Student: The target is a bacterial copper chaperone: MTITLTVNGMNCGHCTQTITKAIMAIDAKATVETDIPSKTVKVSTEVDREKISAAVVDAGYDVLSIV

The starting binder is an antibody Fv: VH: EVQLVQSGAEVKKPGSSVKVSCKASGGTLSKSVFSWVRQAPGQGLEWMGGILLISGTTNYAQKFQGRVTITADESTSTAYMELSSLRSEDTAVYYCARRKSEHSYLILSWGQGTLVTVSS VL: NFMLTQPHSVSESPGKTVTISCTRSSGNIGDYAVYWYQQRPGSAPTTVIYRVNMRASGVPDRFSGSIDSSSNSASLTISGLKTEDEADYYCQSNDNITKVIVFGGGTKLTVL

Predicted structure:
Amino acid sequence: MTITLTVNGMNCGHCTQTITKAIMAIDAKATVETDIPSKTVKVSTEVDREKISAAVVDAGYDVLSIV
Amino acid sequence: EVQLVQSGAEVKKPGSSVKVSCKASGGTLSKSVFSWVRQAPGQGLEWMGGILLISGTTNYAQKFQGRVTITADESTSTAYMELSSLRSEDTAVYYCARRKSEHSYLILSWGQGTLVTVSS
Amino acid sequence: NFMLTQPHSVSESPGKTVTISCTRSSGNIGDYAVYWYQQRPGSAPTTVIYRVNMRASGVPDRFSGSIDSSSNSASLTISGLKTEDEADYYCQSNDNITKVIVFGGGTKLTVL
Repeated sequence: MTITLTVNGMNCGHCTQTITKAIMAIDAKATVETDIPSKTVKVSTEVDREKISAAVVDAGYDVLSIV
Repeated sequence: EVQLVQSGAEVKKPGSSVKVSCKASGGTLSKSVFSWVRQAPGQGLEWMGGILLISGTTNYAQKFQGRVTITADESTSTAYMELSSLRSEDTAVYYCARRKSEHSYLILSWGQGTLVTVSS
Repeated sequence: NFMLTQPHSVSESPGKTVTISCTRSSGNIGDYAVYWYQQRPGSAPTTVIYRVNMRASGVPDRFSGSIDSSSNSASLTISGLKTEDEADYYCQSNDNITKVIVFGGGTKLTVL
């Protein structure tokens, strides 16, 4: 399934790499698509959306919404 | 879990300076931003500024620019706030606060507060 | 810079629901994170809500946050009020360019 997070503070390539690594540590099979202008992270995963969100927060970013 | 322990209460005369310390322990601190927030008696919370621990980069609220200096010692995980040219309206509880990173504005940890009393 | 405006006080009876508003003076509030902190008398603030549907650890699910774009405001809603909820509540947001932090003026919640 695909979830979309809106993430505040994701403003550079290093930020997107850090977020991607944090998600893939929770689910190595996940695909992660980041977009800095829209502040979105699209994740294809079988892992619970709350765990994905928690991983992003633990990496040091604010999650504004989850769809 | 990060815990923040601040230095003790201070009584100061107008025109002097005060330096409050905040020692962090526990958890992972390397990306932390240490912030200072004050609260005058019966008043609300007022952000003063912060410092990114690893780089020493500071950001100050415009109101305090020129009077506040925030420093950190990464080796001891301790942040400091010095406020100069004290006035009676600077009487407040000064809180140390920690954000997990420069990319999040959420305050995760609060120190116990340090009462600074400025009296003639 | 911008301001966050909160009512000075709100009150309600145990078991009822209260809503505390936080209105942003400029910029679309939905473009920024909004955080909520609780402060009991004599204590440091503690985190309550760090987004619309994300509560800090140990915070009951009767605490919730929301955004209303039409009024440019965030709200903290507390249902099933308990006497232990009596405290001051502060909203907080930021500016993404200047990176400043702003707190609302605070709201005193009285549980009668």

Where do they meet?

Tutor: All structures and binding effects here are computed predictions, not measurements. Binder residues are marked HC or LC for heavy or light chain, each numbered sequentially. CDR-H3 lies against the target's helix residue D58, loop residues G9, G60 and Y61, and strand residue D62. The light chain also reaches D62, along with target V63 and K39.

Student: What does HC S104G do?

Tutor: The serine, in CDR-H3, hydrogen-bonds to target D62. The variant is predicted to bind far more weakly than the start and has no reliable pose. Glycine removes the hydroxyl and may also loosen the loop.

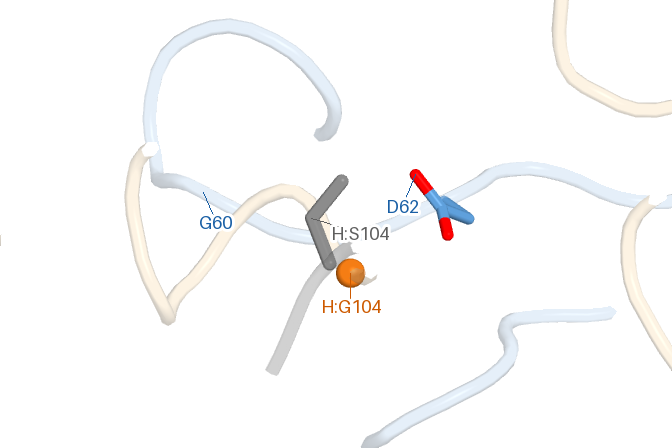
HC S104G overlaid on the earlier pose near target G60 and D62, with the old side chain gray, the new residue orange and the target blue. In every panel, a dashed line is a polar contact in that particular model; a bond that most other predictions lack is treated as absent in the text.

Student: What about HC S104I and Y105F with LC R51W?

Tutor: HC S104 and the backbone of HC Y105 hydrogen-bond to target D62, while LC R51, in CDR-L2, bonds to the backbone of target V63. Predicted affinity is much lower, and the placement is uncertain. Isoleucine cannot replace serine's hydrogen bond, though any of the three substitutions could contribute.

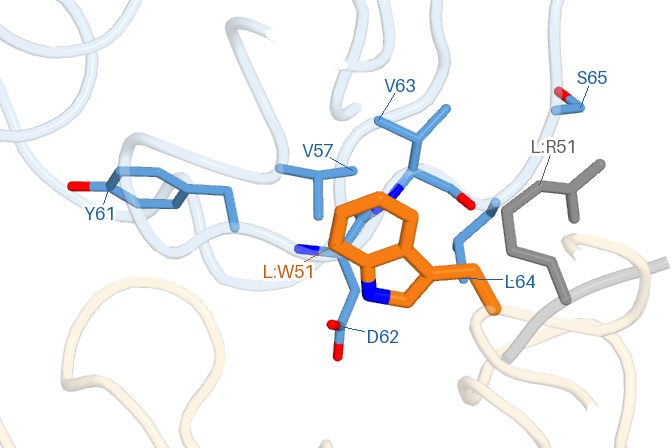
LC R51W on the earlier pose, near target D62, V63 and L64.

Student: And HC S101Y alone?

Tutor: This serine rests against target G60 and hydrogen-bonds to its backbone. The modelled interaction gets far weaker, with no dependable pose. A tyrosine ring is probably too bulky so close to the target's main chain.

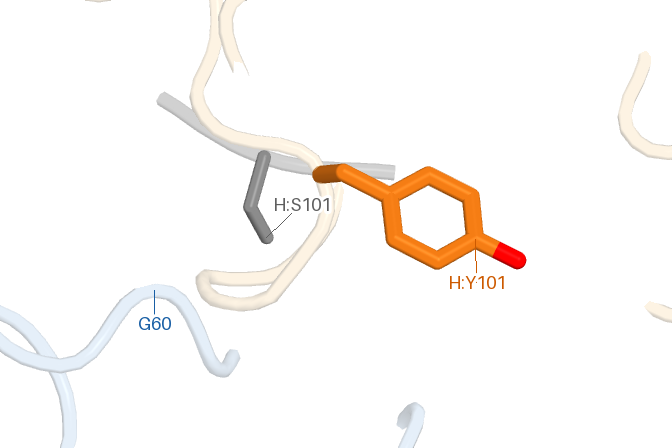
HC S101Y on the earlier pose, beside target G60.

Student: How about HC K100H and H103V with LC Y35F?

Tutor: HC K100 forms a salt bridge with target D58. HC H103 bonds to the backbone of target G9 and touches Y61, and LC Y35 hydrogen-bonds to target D62. By the model, this variant is much less likely to bind. Its contacts are unresolved, but each substitution removes or weakens a polar partner, so the losses may add up.

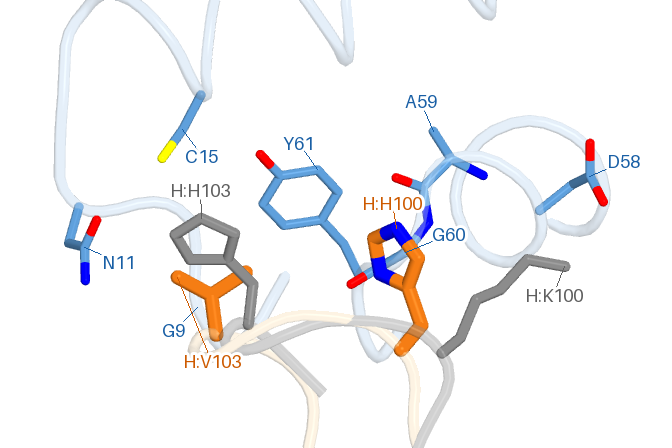
HC H103V and K100H on the earlier pose, near target G9, D58 and Y61.

Student: What happens with HC S104Y and Y105K?

Tutor: Both original residues hydrogen-bond to target D62. The variant is predicted to bind far more weakly and cannot be placed reliably. Lysine might seem suited to an aspartate, but HC 105 makes its bond through the backbone, and tyrosine may crowd HC 104's position.

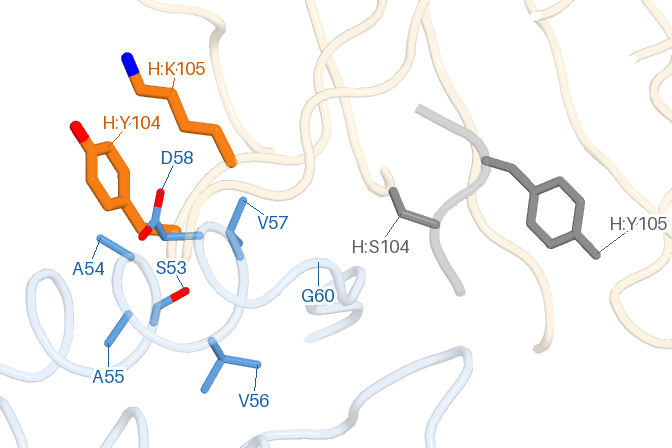
HC S104Y and Y105K on the earlier pose, near target V57, D58 and G60.

Student: And LC A33E with R51W?

Tutor: LC A33, in CDR-L1, grazes target N8, D62 and L64, and LC R51 holds target V63. Predicted affinity is far lower, with no clear pose. Adding an acid and removing a positive charge near D62 could cause repulsion, though tryptophan's bulk is another possible cause.

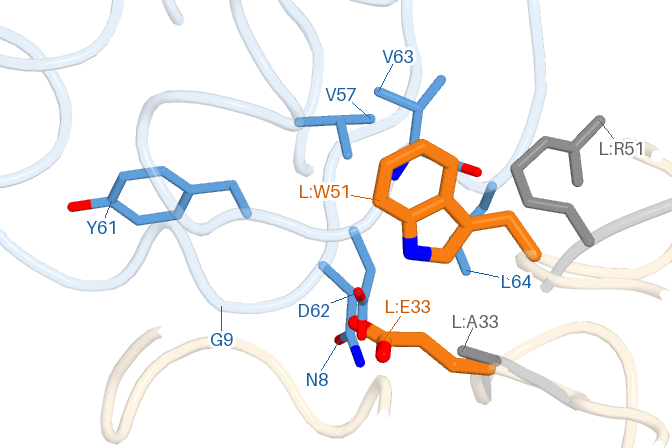
LC R51W and A33E on the earlier pose, near target N8, D62 and V63.

Student: What do HC H103L and Y105F do together?

Tutor: The histidine contacts target G9 and Y61, and the tyrosine's backbone bonds to target D62. The modelled interaction gets weaker, so the start remains the best design so far. The new contacts are uncertain. Phenylalanine keeps the backbone group, whereas leucine's side chain cannot hydrogen-bond, making it the likelier cause.

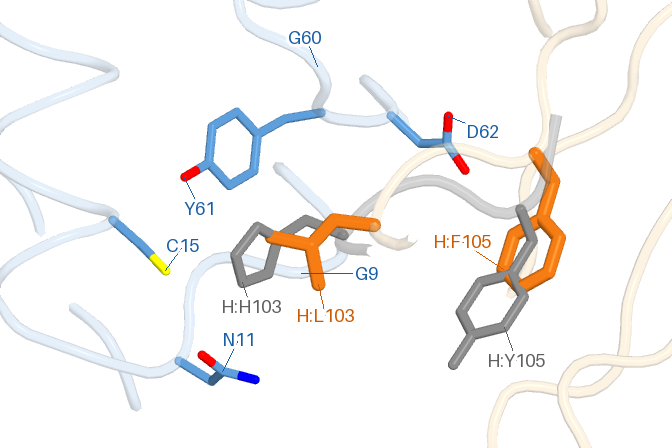
HC H103L and Y105F with target G9, Y61 and D62.

Student: What about LC Y32N?

Tutor: This CDR-L1 tyrosine only brushes target L64. The variant is predicted to bind more tightly and becomes the best design so far. Asparagine lightly touches target N8 and L64. The backbone bond from LC D31 moves from target K39 to N8, and HC S104 now rests against target G60 and Y61. The smaller residue may let the loops settle differently.

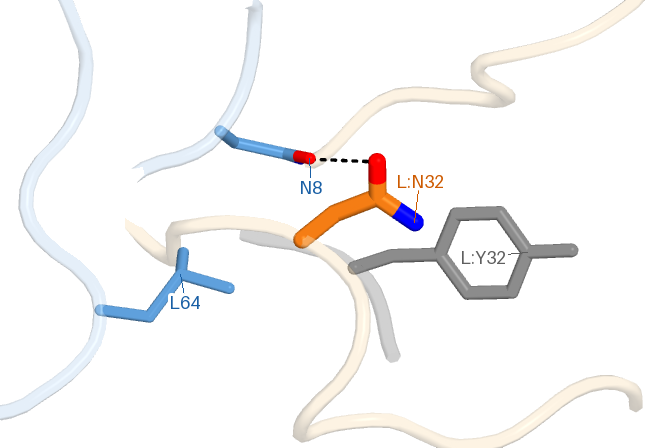
LC Y32N with target N8 and L64.

Student: On that background, what does LC N96D do?

Tutor: The asparagine, in CDR-L3, skims target N8 and K39. Predicted affinity is lower, so it stays. Aspartate keeps only the faint N8 contact and forms no salt bridge with K39. Such small contact changes do not explain the drop.

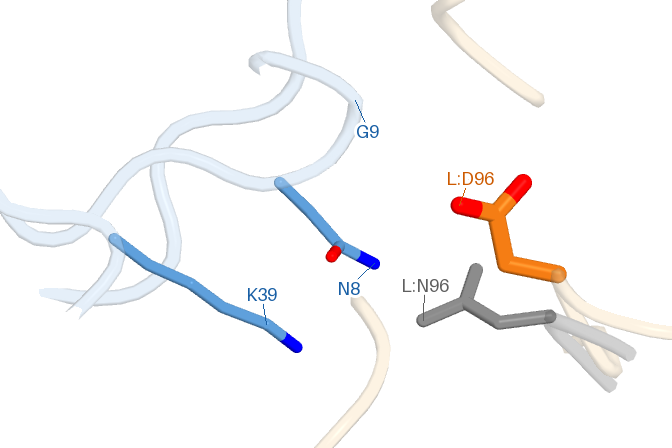
LC N96D with target N8, G9 and K39.

Student: And HC S101R and Y105W with LC Y35R?

Tutor: HC S101 bonds to target G60, and both tyrosines bond to target D62. The variant is far less likely to bind, by the model, than the best design so far. No trustworthy pose emerges. Although arginine complements acids, these longer or larger side chains may not fit.

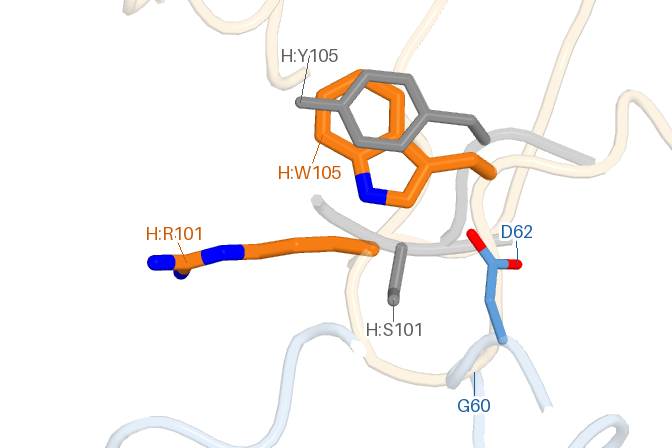
HC Y105W and S101R on the earlier pose, near target G60 and D62.

Student: How do HC S101T and LC N53G fare?

Tutor: The serine holds the backbone of target G60, while LC N53, in CDR-L2, has no consistent contact. The modelled interaction gets stronger, and both substitutions carry forward. Threonine keeps the G60 contacts, and glycine just reaches target E50. The extra methyl may steady CDR-H3, or glycine may relax CDR-L2, but their effects cannot be separated.

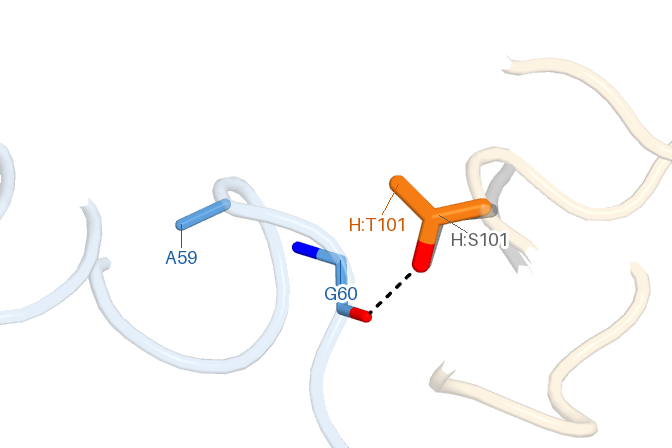
HC S101T with target A59 and G60.

Student: What about HC Y105F with LC N32Y?

Tutor: HC Y105 makes its backbone bond to target D62, and LC N32 grazes target N8 and L64. Predicted affinity is about the same, and neither substitution is kept. Those contacts persist, and LC N96 gains a hydrogen bond to target N8. Either asparagine at LC 32 matters less in this background or the two effects cancel.

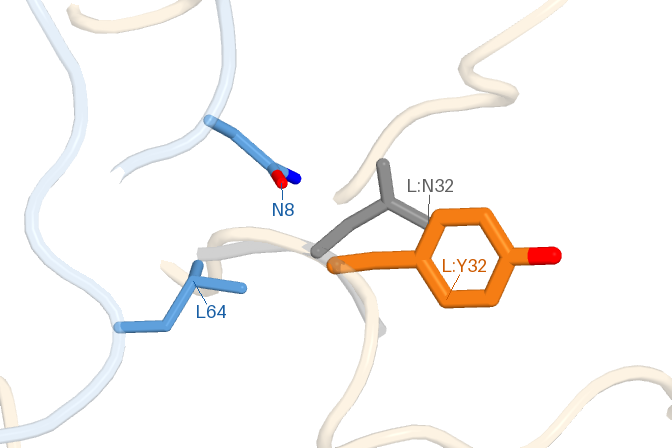
LC N32Y with target N8 and L64.

Student: And HC T101Q and H103Y with LC D31Y?

Tutor: The original residues hydrogen-bond to target G60, G9 and N8, respectively. This variant is predicted to bind much more weakly. The G60 and N8 bonds survive, but HC Y103 only leans on G9, losing the hydrogen bond and the contact with target Y61. That loss plausibly outweighs the new contacts elsewhere, including a salt bridge from LC R55 to target E50, although no substitution is isolated here.

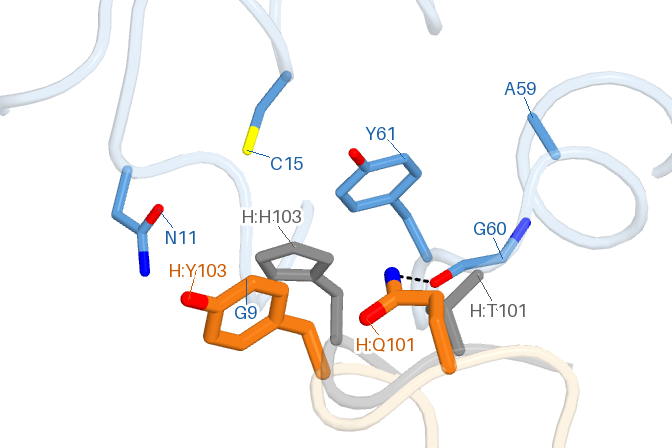
HC H103Y and T101Q with target G9, G60 and Y61.

Student: What do LC D31N and M54L do?

Tutor: LC D31 bonds through its backbone to target N8, and LC M54 lies against E50 and A54 on the target's helix. Predicted affinity is higher, making this the best design so far. Asparagine keeps the backbone bond, and leucine sits against target E50 and S53. Either removing a charge or fitting a less flexible side chain against the helix could be responsible.

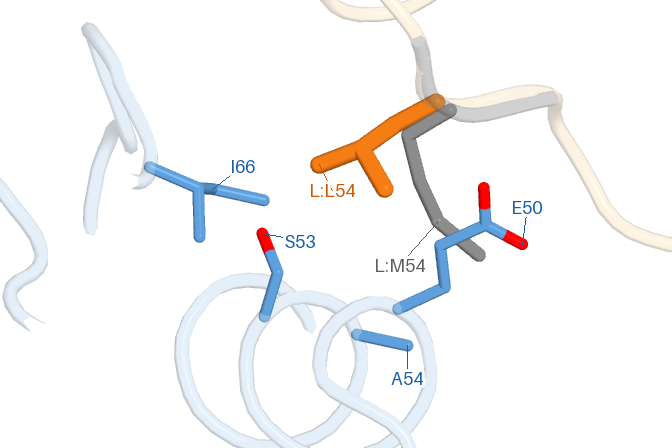
LC M54L with target E50, S53 and A54.

Student: How about HC S104T, Y105F and L108R?

Tutor: HC S104 now hydrogen-bonds to target G60 and D62 and touches Y61. HC Y105 also bonds to D62, while HC L108 has no lasting contact. The modelled interaction gets stronger, and all three carry forward. Threonine and phenylalanine preserve the existing contacts, and arginine adds a salt bridge to target D58. That bridge is a plausible cause, though the other substitutions may contribute.

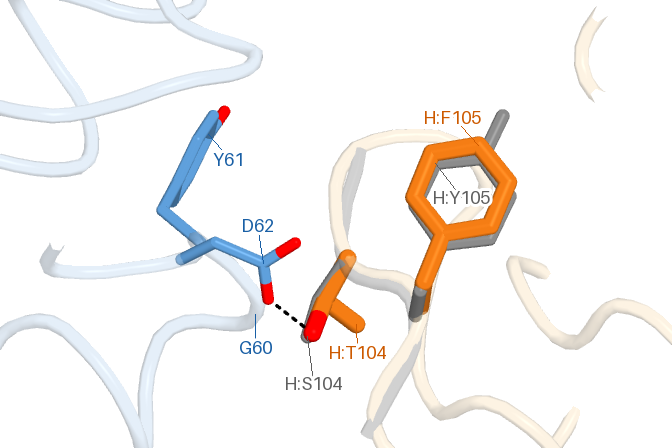
HC S104T and Y105F with target G60, Y61 and D62.

Student: And HC F105E with R108F?

Tutor: The phenylalanine's backbone bonds to target D62, and the arginine pairs with target D58. By the model, binding is far less likely, so neither substitution is kept. The pose is uncertain. Removing the salt bridge while placing an acid near D62 probably spoils the charge match.

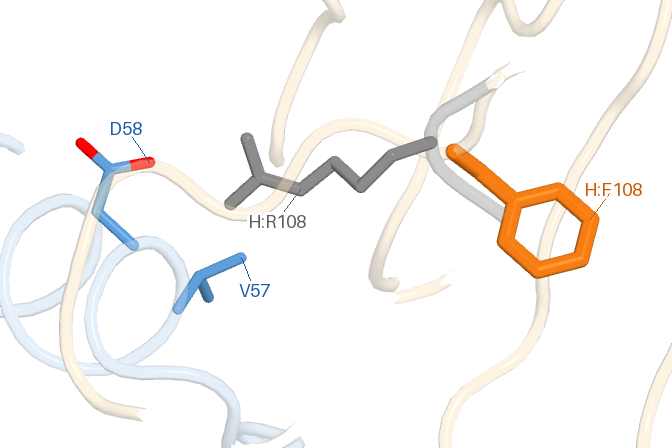
HC R108F on the earlier pose, near target V57 and D58.

Student: Which design is best overall?

Tutor: It carries HC S101T, S104T, Y105F and L108R with LC D31N, Y32N, N53G and M54L. It has a confidently modelled interface and is predicted to bind far more tightly than the start.

Its sequence is: VH: EVQLVQSGAEVKKPGSSVKVSCKASGGTLSKSVFSWVRQAPGQGLEWMGGILLISGTTNYAQKFQGRVTITADESTSTAYMELSSLRSEDTAVYYCARRKTEHTFLIRSWGQGTLVTVSS VL: NFMLTQPHSVSESPGKTVTISCTRSSGNIGNNAVYWYQQRPGSAPTTVIYRVGLRASGVPDRFSGSIDSSSNSASLTISGLKTEDEADYYCQSNDNITKVIVFGGGTKLTVL

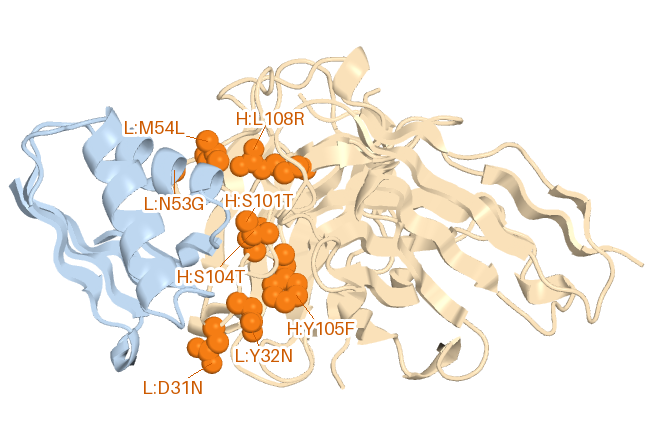
The whole final complex, with the target pale blue, the binder pale orange and side chains that differ from the start as orange spheres.

Student: What does this target want from a binder?

Tutor: The predictions favor a CDR-H3 that hydrogen-bonds to the target's exposed backbone and complements its two aspartates. That means small hydroxyl side chains at HC 101 and 104 for target G60 and D62, and histidine at HC 103, bonding to target G9 and lying against C15 and Y61. HC 105 bonds through its backbone and accepts tyrosine or phenylalanine. Positive side chains at HC 100 and 108 suit target D58, and LC Y35 gives D62 another partner.

At the edge, the favored design has compact nonpolar residues, with LC A33 against target D62, LC V52 along target L64 to I66, and LC L54 against target A54.

The predictions disfavor tyrosine at HC 101, losing the hydroxyl at HC 104, and aspartate at LC 96. Replacing HC H103, LC Y35 or LC R51, or adding acids near target D62, also looks unfavorable, though that evidence comes only from combined substitutions.